# Reading an antibody interface on a Lysobacter ABC transporter

The target is an ABC transporter protein from an unclassified Lysobacter, possibly just one domain of it.

Target sequence: MITLRTLGMMAAALMVSACGILPAKQDITLYDLPTNVTPDASWSHTDAQITVRRPSGLGLIDSSRILVRPTPNELQVYAGAAWVDSAPEVIQSAVVQLLEDSDATRTTLRRGGGVKGEFELLMDIRHFEADYSGASTPTVVVEISAKLVNNAARGVVENRVFRATAPAAGTDVAQVVAAFDRALSKASFDIAGWTLQNAR

The site spans a loop (V37 to W43), a helical face (R182 to Q197) and a strand (R160 to R163). The binder is an antibody Fv, numbered sequentially along each chain. Its residues are marked heavy or light, and unmarked residues are the target's.

Starting design: VH: EVQLQESGPGLVKPGGSLSLSCAASGFTFSDYYMSWVRQTPERGLEWVAYIENSGGTYYAPSTVKGRFTVSRDNAKNTLYLQMNSLTSEDTAVYYCAASYPFEPPLLRYWGQGTLVTVSS VL: DIQMTQSPASLSASVGDRVTITCRASENIDYDLAWYQQKPGKSPKLLVYNADMRLEGVPSRFSGSGSGTDFSLTISSLQPEDFATYYCQHHKSSPPTFGSGTKLEIK

Here is the predicted structure of the unmutated complex.
Amino acid sequence: MITLRTLGMMAAALMVSACGILPAKQDITLYDLPTNVTPDASWSHTDAQITVRRPSGLGLIDSSRILVRPTPNELQVYAGAAWVDSAPEVIQSAVVQLLEDSDATRTTLRRGGGVKGEFELLMDIRHFEADYSGASTPTVVVEISAKLVNNAARGVVENRVFRATAPAAGTDVAQVVAAFDRALSKASFDIAGWTLQNAR
Amino acid sequence: EVQLQESGPGLVKPGGSLSLSCAASGFTFSDYYMSWVRQTPERGLEWVAYIENSGGTYYAPSTVKGRFTVSRDNAKNTLYLQMNSLTSEDTAVYYCAASYPFEPPLLRYWGQGTLVTVSS
Amino acid sequence: DIQMTQSPASLSASVGDRVTITCRASENIDYDLAWYQQKPGKSPKLLVYNADMRLEGVPSRFSGSGSGTDFSLTISSLQPEDFATYYCQHHKSSPPTFGSGTKLEIK
């Protein structure tokens, strides 16, 4: 005959046991994406001020987690690894850095809700992940939907989907991060050049 | 101000070997991927190989078949192409070219080209 | 390998004409297409990348367009210096293959 006190003691013992068997703390390696890309000297110049808004992303994309797709229907994260900032902020910084380094514009800040430039660059992150697609090593996919808004004209001037891929040299996180750096470098280069061409 | 200069023209018999070089100036060589592209009147432009700034190499499958080796010396700002077991189909003008380090060759800067003739 | 089918192979036109050259990829290359101009005895020169991105110094009469598999280069009003051979190339993946070229000749 099990009494209510016996059930309570067993429940308390199970909770204590669960706490006592939690996994050991794991070290987290933080990765930066330097995106050391030289702007193209031939990019169009504009006197316009451009605001680069923080990109949007759904679910785990809007996080510091490094995403991996082992199969088409699975989205996971690399254990023991994270970006130094959230993926939207990493992407925003890469685009802002290129615009500022180009000397092609009066580049504006990556802030929301403050002083608006003549143009706003809106980005929606569709993919920022390592994708295996049945291969033994992944390919990084960066896919960003970009819109350029003219605040004076109150409309979208241009929109475009940018997609860059880079194969990883292997399955180690560091090799995958190097592929993220190449893919983001291309995507941000393409976005910056496109923004300058259309911010007129 | 960007300059790419291929080595002078070469004449070689079928089955022979030839090494090409390309000297670069006016840009930071170690920041760029480097390519070899060849051209004939019949076949037009054909990408041959590229080498990443870190040394990773990629070859056109139908062209190379283990006969060509691309290499670079970042300290000397020089790109190389070693060509072995040459046939008359390898006769072409060979260009070196530079591209950004994040994409398959988008050929931003080109050399003037050097003629390689494989003839008996 | 991605094959690039370029047409026409040659085109005769007069100064002031509007011409369009086409390029078709055997599979989706998103926007990763470049156009090169080559004059006799010279190396190719990059005009357009990412389908529609003109390099600085390329005249505005040159206009690239397209995405996916179908691309075009349009010259809105031909000038004497535009008579050359034009090549497309994808830069989506390795190997980055070229079209066979379009020779633009003065009529």
């Amino acid at each position: 005959m099990i009494t209510l006190r016996t059930l309570g003691m067993m429940a308390a013992a199970l909770m204590v046991s669960a706490c006592g068997i939690l996994p050991a703390k794991q070290d987290i390696t933080l990765y930066d994406l330097p995106t050391n890309v030289t702007p193209d000297a031939s990019w169009s110049h504009t006197d316009a001020q451009i605001t680069v808004r923080r990109p949007s992303g759904l679910g785990l994309i809007d996080s510091s987690r490094i995403l991996v797709r082992p199969t088409p229907n699975e989205l996971q994260v690399y254990a023991g690894a994270a970006w130094v900032d959230s993926a939207p902020e990493v992407i925003q910084s890469a685009v802002v850095q290129l615009l500022e380094d180009s000397d092609a514009t009066r580049t504006t800040l990556r802030r929301g809700g403050g002083v608006k430039g003549e143009f706003e660059l809106l980005m929606d992150i569709r993919h920022f992940e390592a994708d295996y697609s049945g291969a033994s090593t992944p390919t990084v996919v960066v896919e960003i939907s970009a819109k350029l808004v003219n605040n004076a004209a109150r409309g979208v001037v241009e929109n475009r989907v940018f997609r860059a891929t880079a194969p990883a040299a292997g399955t180690d996180v560091a090799q995958v991060v190097a592929a993220f750096d190449r893919a983001l470098s291309k995507a941000s280069f393409d976005i910056a050049g496109w923004t300058l061409q259309n911010a007129r | 101000e960007v300059q790419l200069q291929e080595s002078g023209p070469g004449l070689v018999k079928p089955g022979g070997s030839l090494s090409l070089s390309c000297a670069a100036s006016g840009f930071t060589f170690s920041d760029y991927y480097m390519s070899w592209v060849r051209q004939t009147p019949e076949r037009g432009l054909e990408w041959v190989a590229y080498i990443e700034n870190s040394g990773g190499t990629y070859y056109a499958p139908s062209t190379v078949k283990g006969r060509f080796t691309v290499s670079r010396d970042n300290a000397k700002n020089t790109l190389y192409l070693q060509m072995n077991s040459l046939t008359s189909e390898d006769t072409a003008v060979y260009y070196c070219a530079a591209s950004y380090p994040f994409e398959p060759p988008l050929l931003r800067y080109w050399g003037q080209g050097t003629l390689v003739t494989v003839s008996s | 390998d991605i094959q690039m089918t370029q047409s026409p192979a040659s085109l005769s036109a007069s100064v002031g004409d509007r011409v369009t050259i086409t390029c078709r990829a055997s599979e989706n290359i998103d926007y990763d297409l470049a156009w090169y101009q080559q004059k006799p005895g010279k190396s190719p020169k990059l005009l357009v990348y990412n389908a529609d991105m003109r390099l600085e110094g390329v005249p505005s009469r040159f206009s690239g367009s397209g995405s996916g598999t179908d691309f075009s280069l349009t010259i809105s009003s031909l000038q004497p210096e535009d008579f050359a051979t034009y090549y497309c190339q994808h830069h989506k993946s390795s190997p980055p293959t070229f079209g066979s070229g379009t020779k633009l000749e003065i009529k």

All structures and binding effects here are computed, and only experiments could confirm them.

## 1. Heavy F102E and light M53S

Problem: What happens when heavy F102E, in CDR-H3, joins light M53S, in CDR-L2?

Solution: The variant is a far poorer predicted binder than the start and cannot be placed reliably. Heavy F102 originally lies against V37, R182, S185, K186 and F189, and light M53 against G193, W194 and Q197. Losing nonpolar coverage probably hurts, though neither replacement is tested alone.

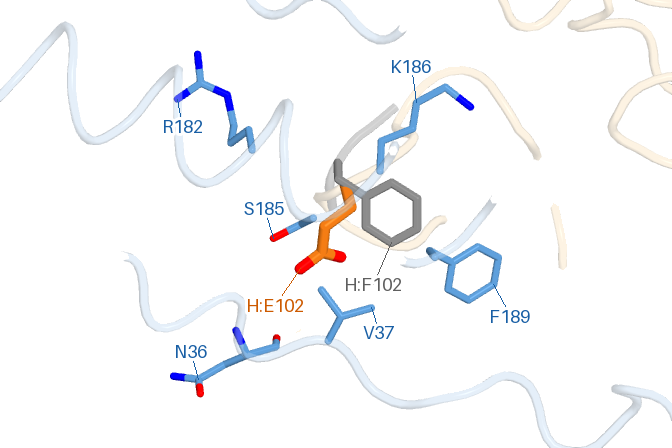
Heavy F102E near V37, K186 and F189, overlaid on the earlier pose, with the old side chain gray, the new orange and target residues blue. Here and below, any dashes link polar atoms that lie close in one sampled model; a bond that most other predictions lack is treated as absent in the text.

## 2. Heavy E103H

Problem: How does heavy E103H, in CDR-H3, fare?

Solution: It gives a far better predicted binder, now the running best. Histidine gives up glutamate's salt bridge to K186 but still rests against it. Light D30 gains contact with R163, while heavy Y100 loses some with D40. Removing an acid may ease repulsion around D190 and light D32.

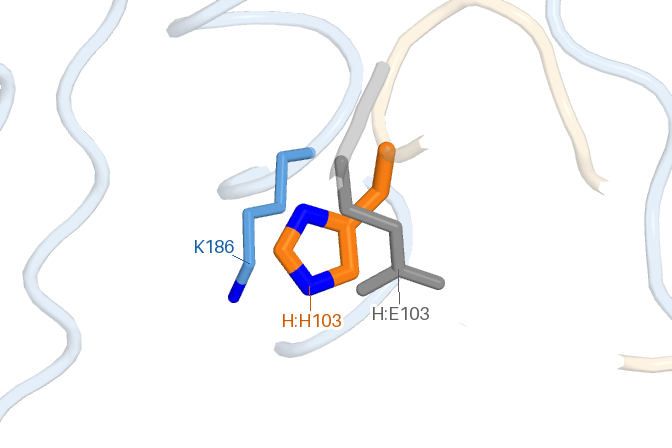
Heavy E103H beside K186.

## 3. Light D30N

Problem: What does light D30N do in CDR-L1?

Solution: The result is a poorer predicted binder than the running best. Aspartate sits against R163, whereas asparagine only grazes it. With similar shapes, the likely difference is the lost attraction to arginine.

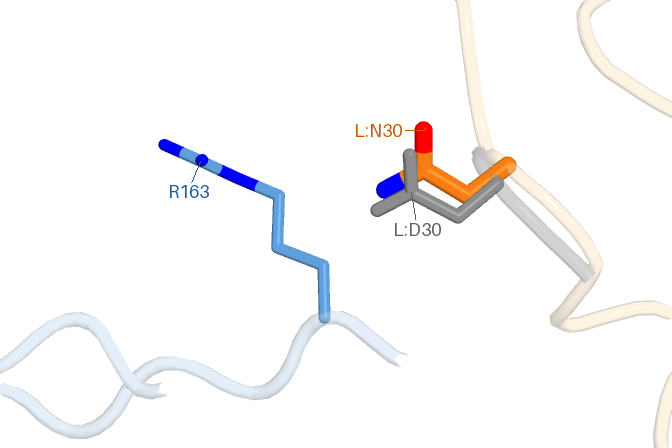
Light D30N beside R163.

## 4. Heavy Y100W and light Y31I

Problem: What follows from heavy Y100W, in CDR-H3, with light Y31I, in CDR-L1?

Solution: Together they make a far poorer predicted binder. Tryptophan touches D40 and F189 but lacks tyrosine's hydrogen bond to D40. Isoleucine abandons R160 and merely brushes R163. Light D32 also loses its salt bridge to K186, although light E56 gains a hydrogen bond to S44. Either replacement could be responsible.

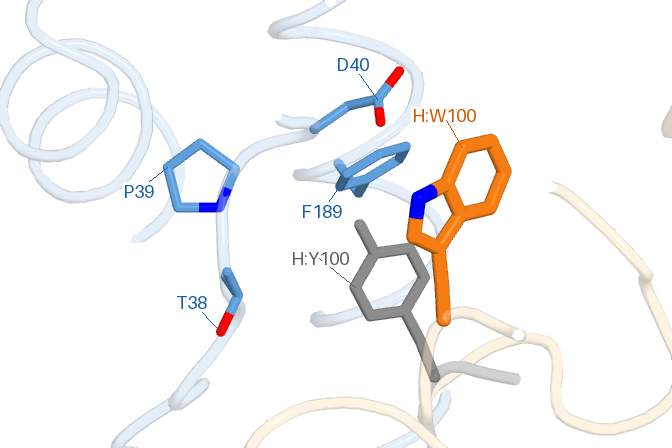
Heavy Y100W near T38, P39, D40 and F189.

## 5. Heavy R108Y and light Y49E

Problem: How does heavy R108Y, in CDR-H3, combine with light Y49E, in the framework?

Solution: This variant is a far poorer predicted binder, with no dependable pose. In the running best, heavy R108 forms a salt bridge with D40 and a hydrogen bond with S42, while light Y49 hydrogen-bonds to W43 and leans on F189. The pair makes the binder more negative near acidic D40, plausibly a poor match.

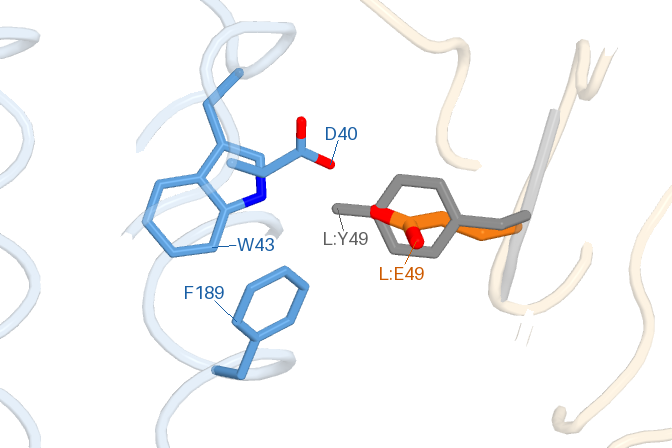
Light Y49E near D40, W43 and F189.

## 6. Light L55Y

Problem: What is the effect of light L55Y in CDR-L2?

Solution: A poorer predicted binder results. Both side chains meet S42, but the neighbours change. Heavy R108 loses its hydrogen bond to S42, light D30 leaves R163, and light Y49 trades contact with F189 for a hydrogen bond to D40. The larger ring may crowd this corner.

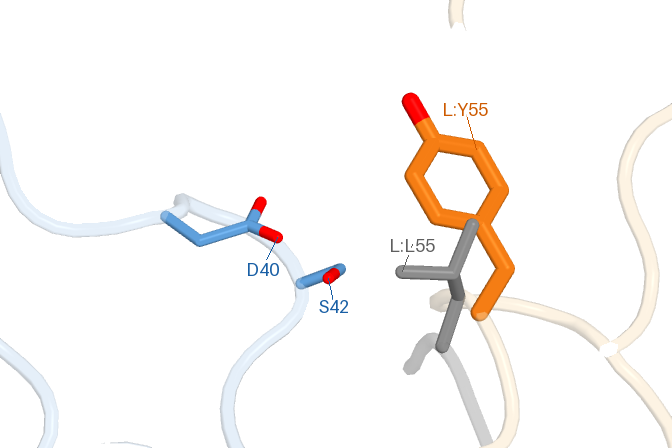
Light L55Y near D40 and S42.

## 7. Heavy Y100R and light R54L

Problem: Where does heavy Y100R lead when paired with light R54L, in CDR-L2?

Solution: The pair yields a better predicted binder and becomes the running best. Heavy R100 keeps contact with F189 and exchanges the D40 hydrogen bond for bonds to T38 and the backbone of T38 and P39. Light L54 loses a backbone hydrogen bond to Q197 and only skims S42, but removes a positive charge near R200. Heavy H103 shifts from K186 to P167, and heavy R108 releases D40 and S42. Loop bonding, reduced repulsion or both may outweigh these losses.

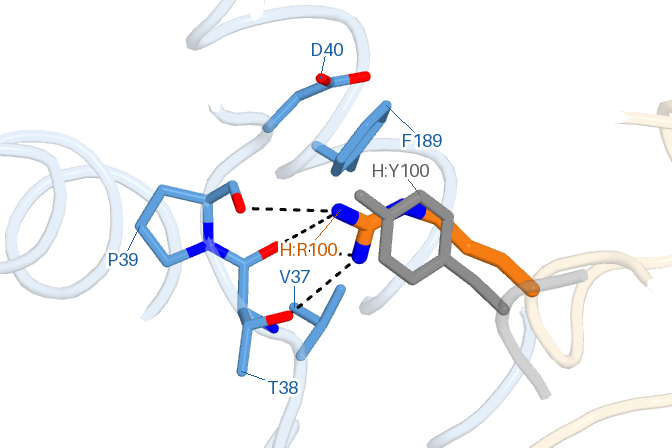
Heavy Y100R beside the target loop from V37 to D40, and F189.

## 8. Light D52P

Problem: What comes of light D52P in CDR-L2?

Solution: It is a far poorer predicted binder, and its placement is uncertain. Proline cannot form aspartate's salt bridge with R160, and its rigid ring may also distort the loop.

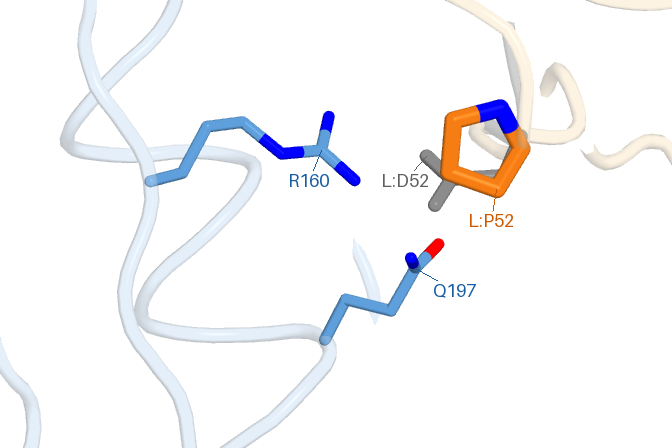
Light D52P near R160 and Q197, overlaid on the earlier pose.

## 9. Light Y31N and light Y49S

Problem: What happens with light Y31N and light Y49S together?

Solution: The outcome is a far poorer predicted binder. Asparagine scarcely reaches R160 and V161, where tyrosine lay against R160. Serine keeps no lasting contact, giving up W43 and F189. Light M53 gains contact with W194, apparently too little to offset the missing rings.

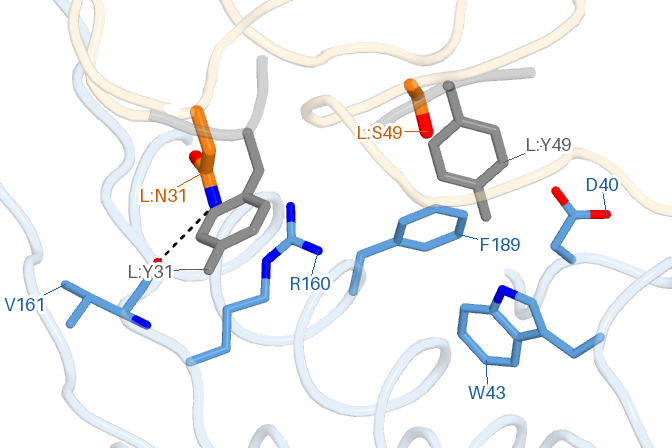
Light Y31N and light Y49S with D40, W43, R160, V161 and F189.

## 10. Heavy R100H

Problem: How does heavy R100H compare with the running best?

Solution: Histidine makes a far poorer predicted binder, without a trustworthy pose. Shorter and mostly uncharged, it probably cannot reach the loop as arginine does at T38 and P39, or as tyrosine does at D40.

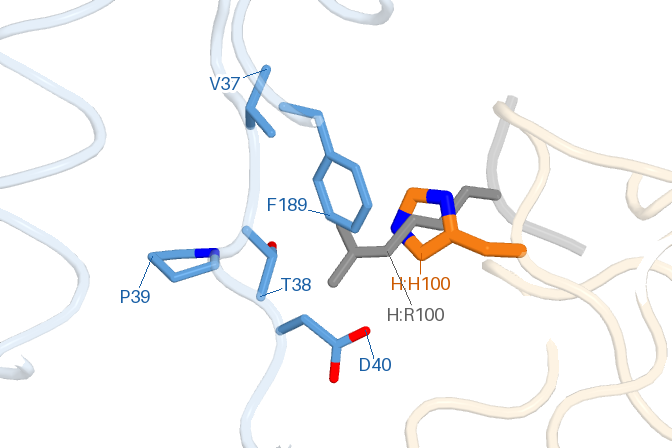
Heavy R100H near V37, T38, P39, D40 and F189.

## 11. Heavy P105G and light S94V

Problem: What do heavy P105G, in CDR-H3, and light S94V, in CDR-L3, bring?

Solution: This variant is a better predicted binder and takes over as the running best. Neither position contacts the target consistently, before or after. Heavy H103, however, leaves P167, settles against K186 and F189, and hydrogen-bonds to D190, while heavy R100 leaves F189. Glycine may let CDR-H3 rearrange, but its effect cannot be separated from valine's.

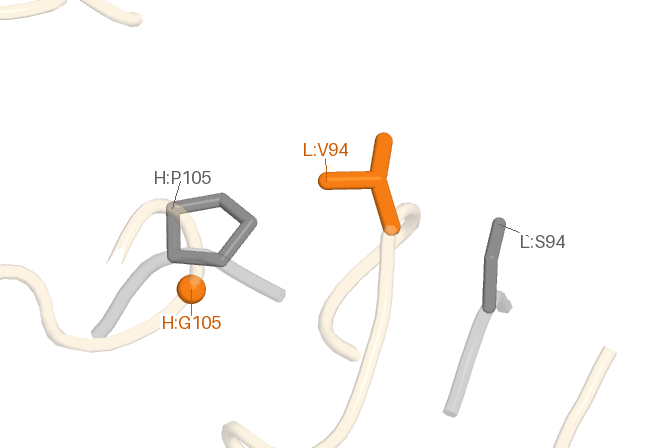
Heavy P105G and light S94V, with no target residue near enough to draw.

## 12. Light Y49E

Problem: What does light Y49E do alone?

Solution: It produces a far poorer predicted binder, with no reliable placement. Glutamate removes the ring that meets F189 and the hydroxyl suited to bonding with W43, and adds charge near D40 and D190. This replacement could suffice to explain variant 5, leaving the effect of heavy R108Y unknown.

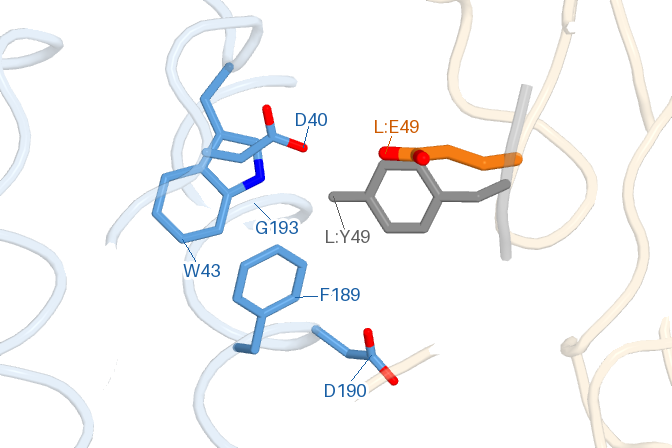
Light Y49E among D40, W43, F189, D190 and G193.

## 13. Heavy Y33K and light Y49F

Problem: How does heavy Y33K, in CDR-H1, fare with light Y49F?

Solution: Here the variant is a far poorer predicted binder, and its pose is unresolved. Heavy Y33 only grazes R182, which lysine might repel. Phenylalanine keeps a ring but lacks the hydroxyl for hydrogen bonding to W43. Either change could matter.

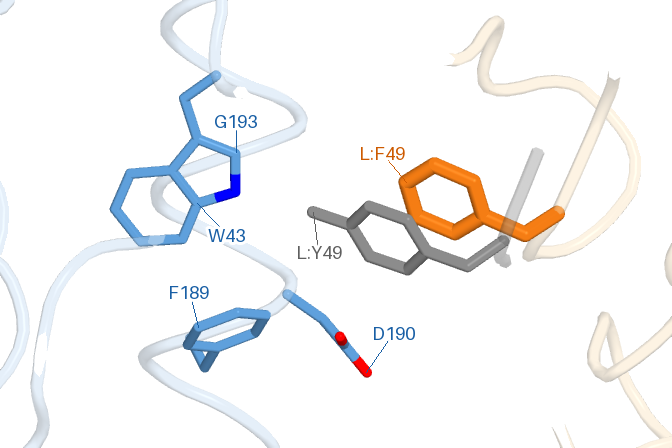
Light Y49F near W43, F189, D190 and G193.

## 14. Heavy F102H and heavy H103W

Problem: What follows from heavy F102H and heavy H103W, side by side in CDR-H3?

Solution: They give a far poorer predicted binder. Heavy H102 retains most of phenylalanine's contacts but loses R182. Heavy W103 presses against K186, F189 and D190 without the hydrogen bond to D190, and light Y49 leaves F189. A more polar ring beside a bulkier one seems to fit less well.

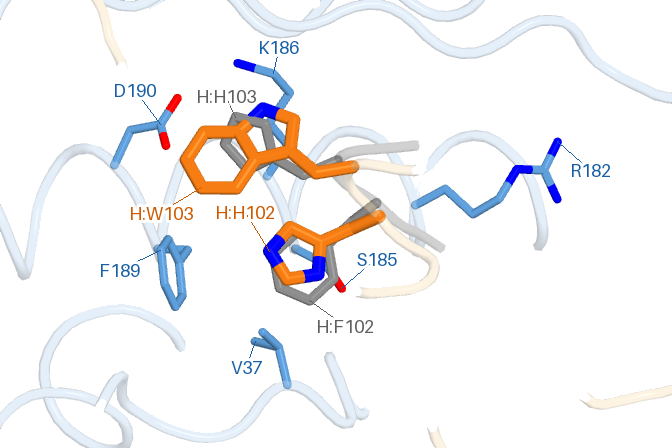
Heavy F102H and heavy H103W against V37, R182, S185, K186, F189 and D190.

## What this target wants

The overall best is variant 11, a far better predicted binder than the start. It carries heavy Y100R, E103H and P105G with light R54L and S94V. Its confidently modelled interface again shows heavy R108 bonding to D40 and S42, and a backbone hydrogen bond from light L54 to Q197.

Final design: VH: EVQLQESGPGLVKPGGSLSLSCAASGFTFSDYYMSWVRQTPERGLEWVAYIENSGGTYYAPSTVKGRFTVSRDNAKNTLYLQMNSLTSEDTAVYYCAASRPFHPGLLRYWGQGTLVTVSS VL: DIQMTQSPASLSASVGDRVTITCRASENIDYDLAWYQQKPGKSPKLLVYNADMLLEGVPSRFSGSGSGTDFSLTISSLQPEDFATYYCQHHKSVPPTFGSGTKLEIK

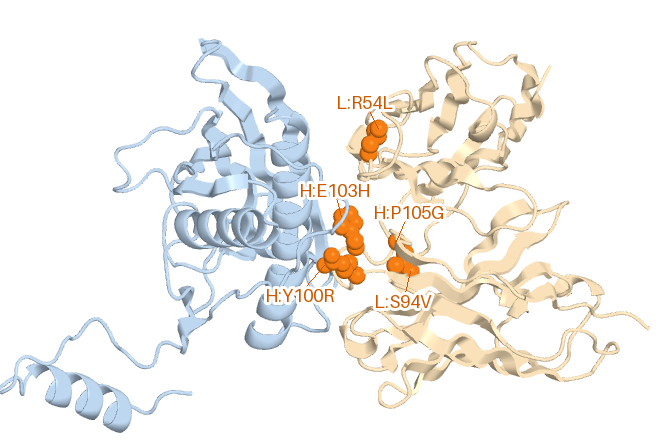
The final complex, target pale blue and binder pale orange, with side chains that differ from the start as orange spheres.

On the helical face, the predictions favor nonpolar coverage from heavy F102 and light M53, with histidine at heavy 103 beside K186 and D190. At the loop, they favor long hydrogen-bond donors at heavy 100 and 108, and tyrosine at light 49 to span W43 and F189. Along the strand, they favor aspartates at light 30 and 52 near R163 and R160, with the ring of light Y31 against R160. Support is firmest where single replacements test it: heavy 100 and 103, and light 30, 49, 52 and 55.

The predictions argue against acids at heavy 103 or light 49, histidine at heavy 100, proline at light 52 and a bulky ring at light 55.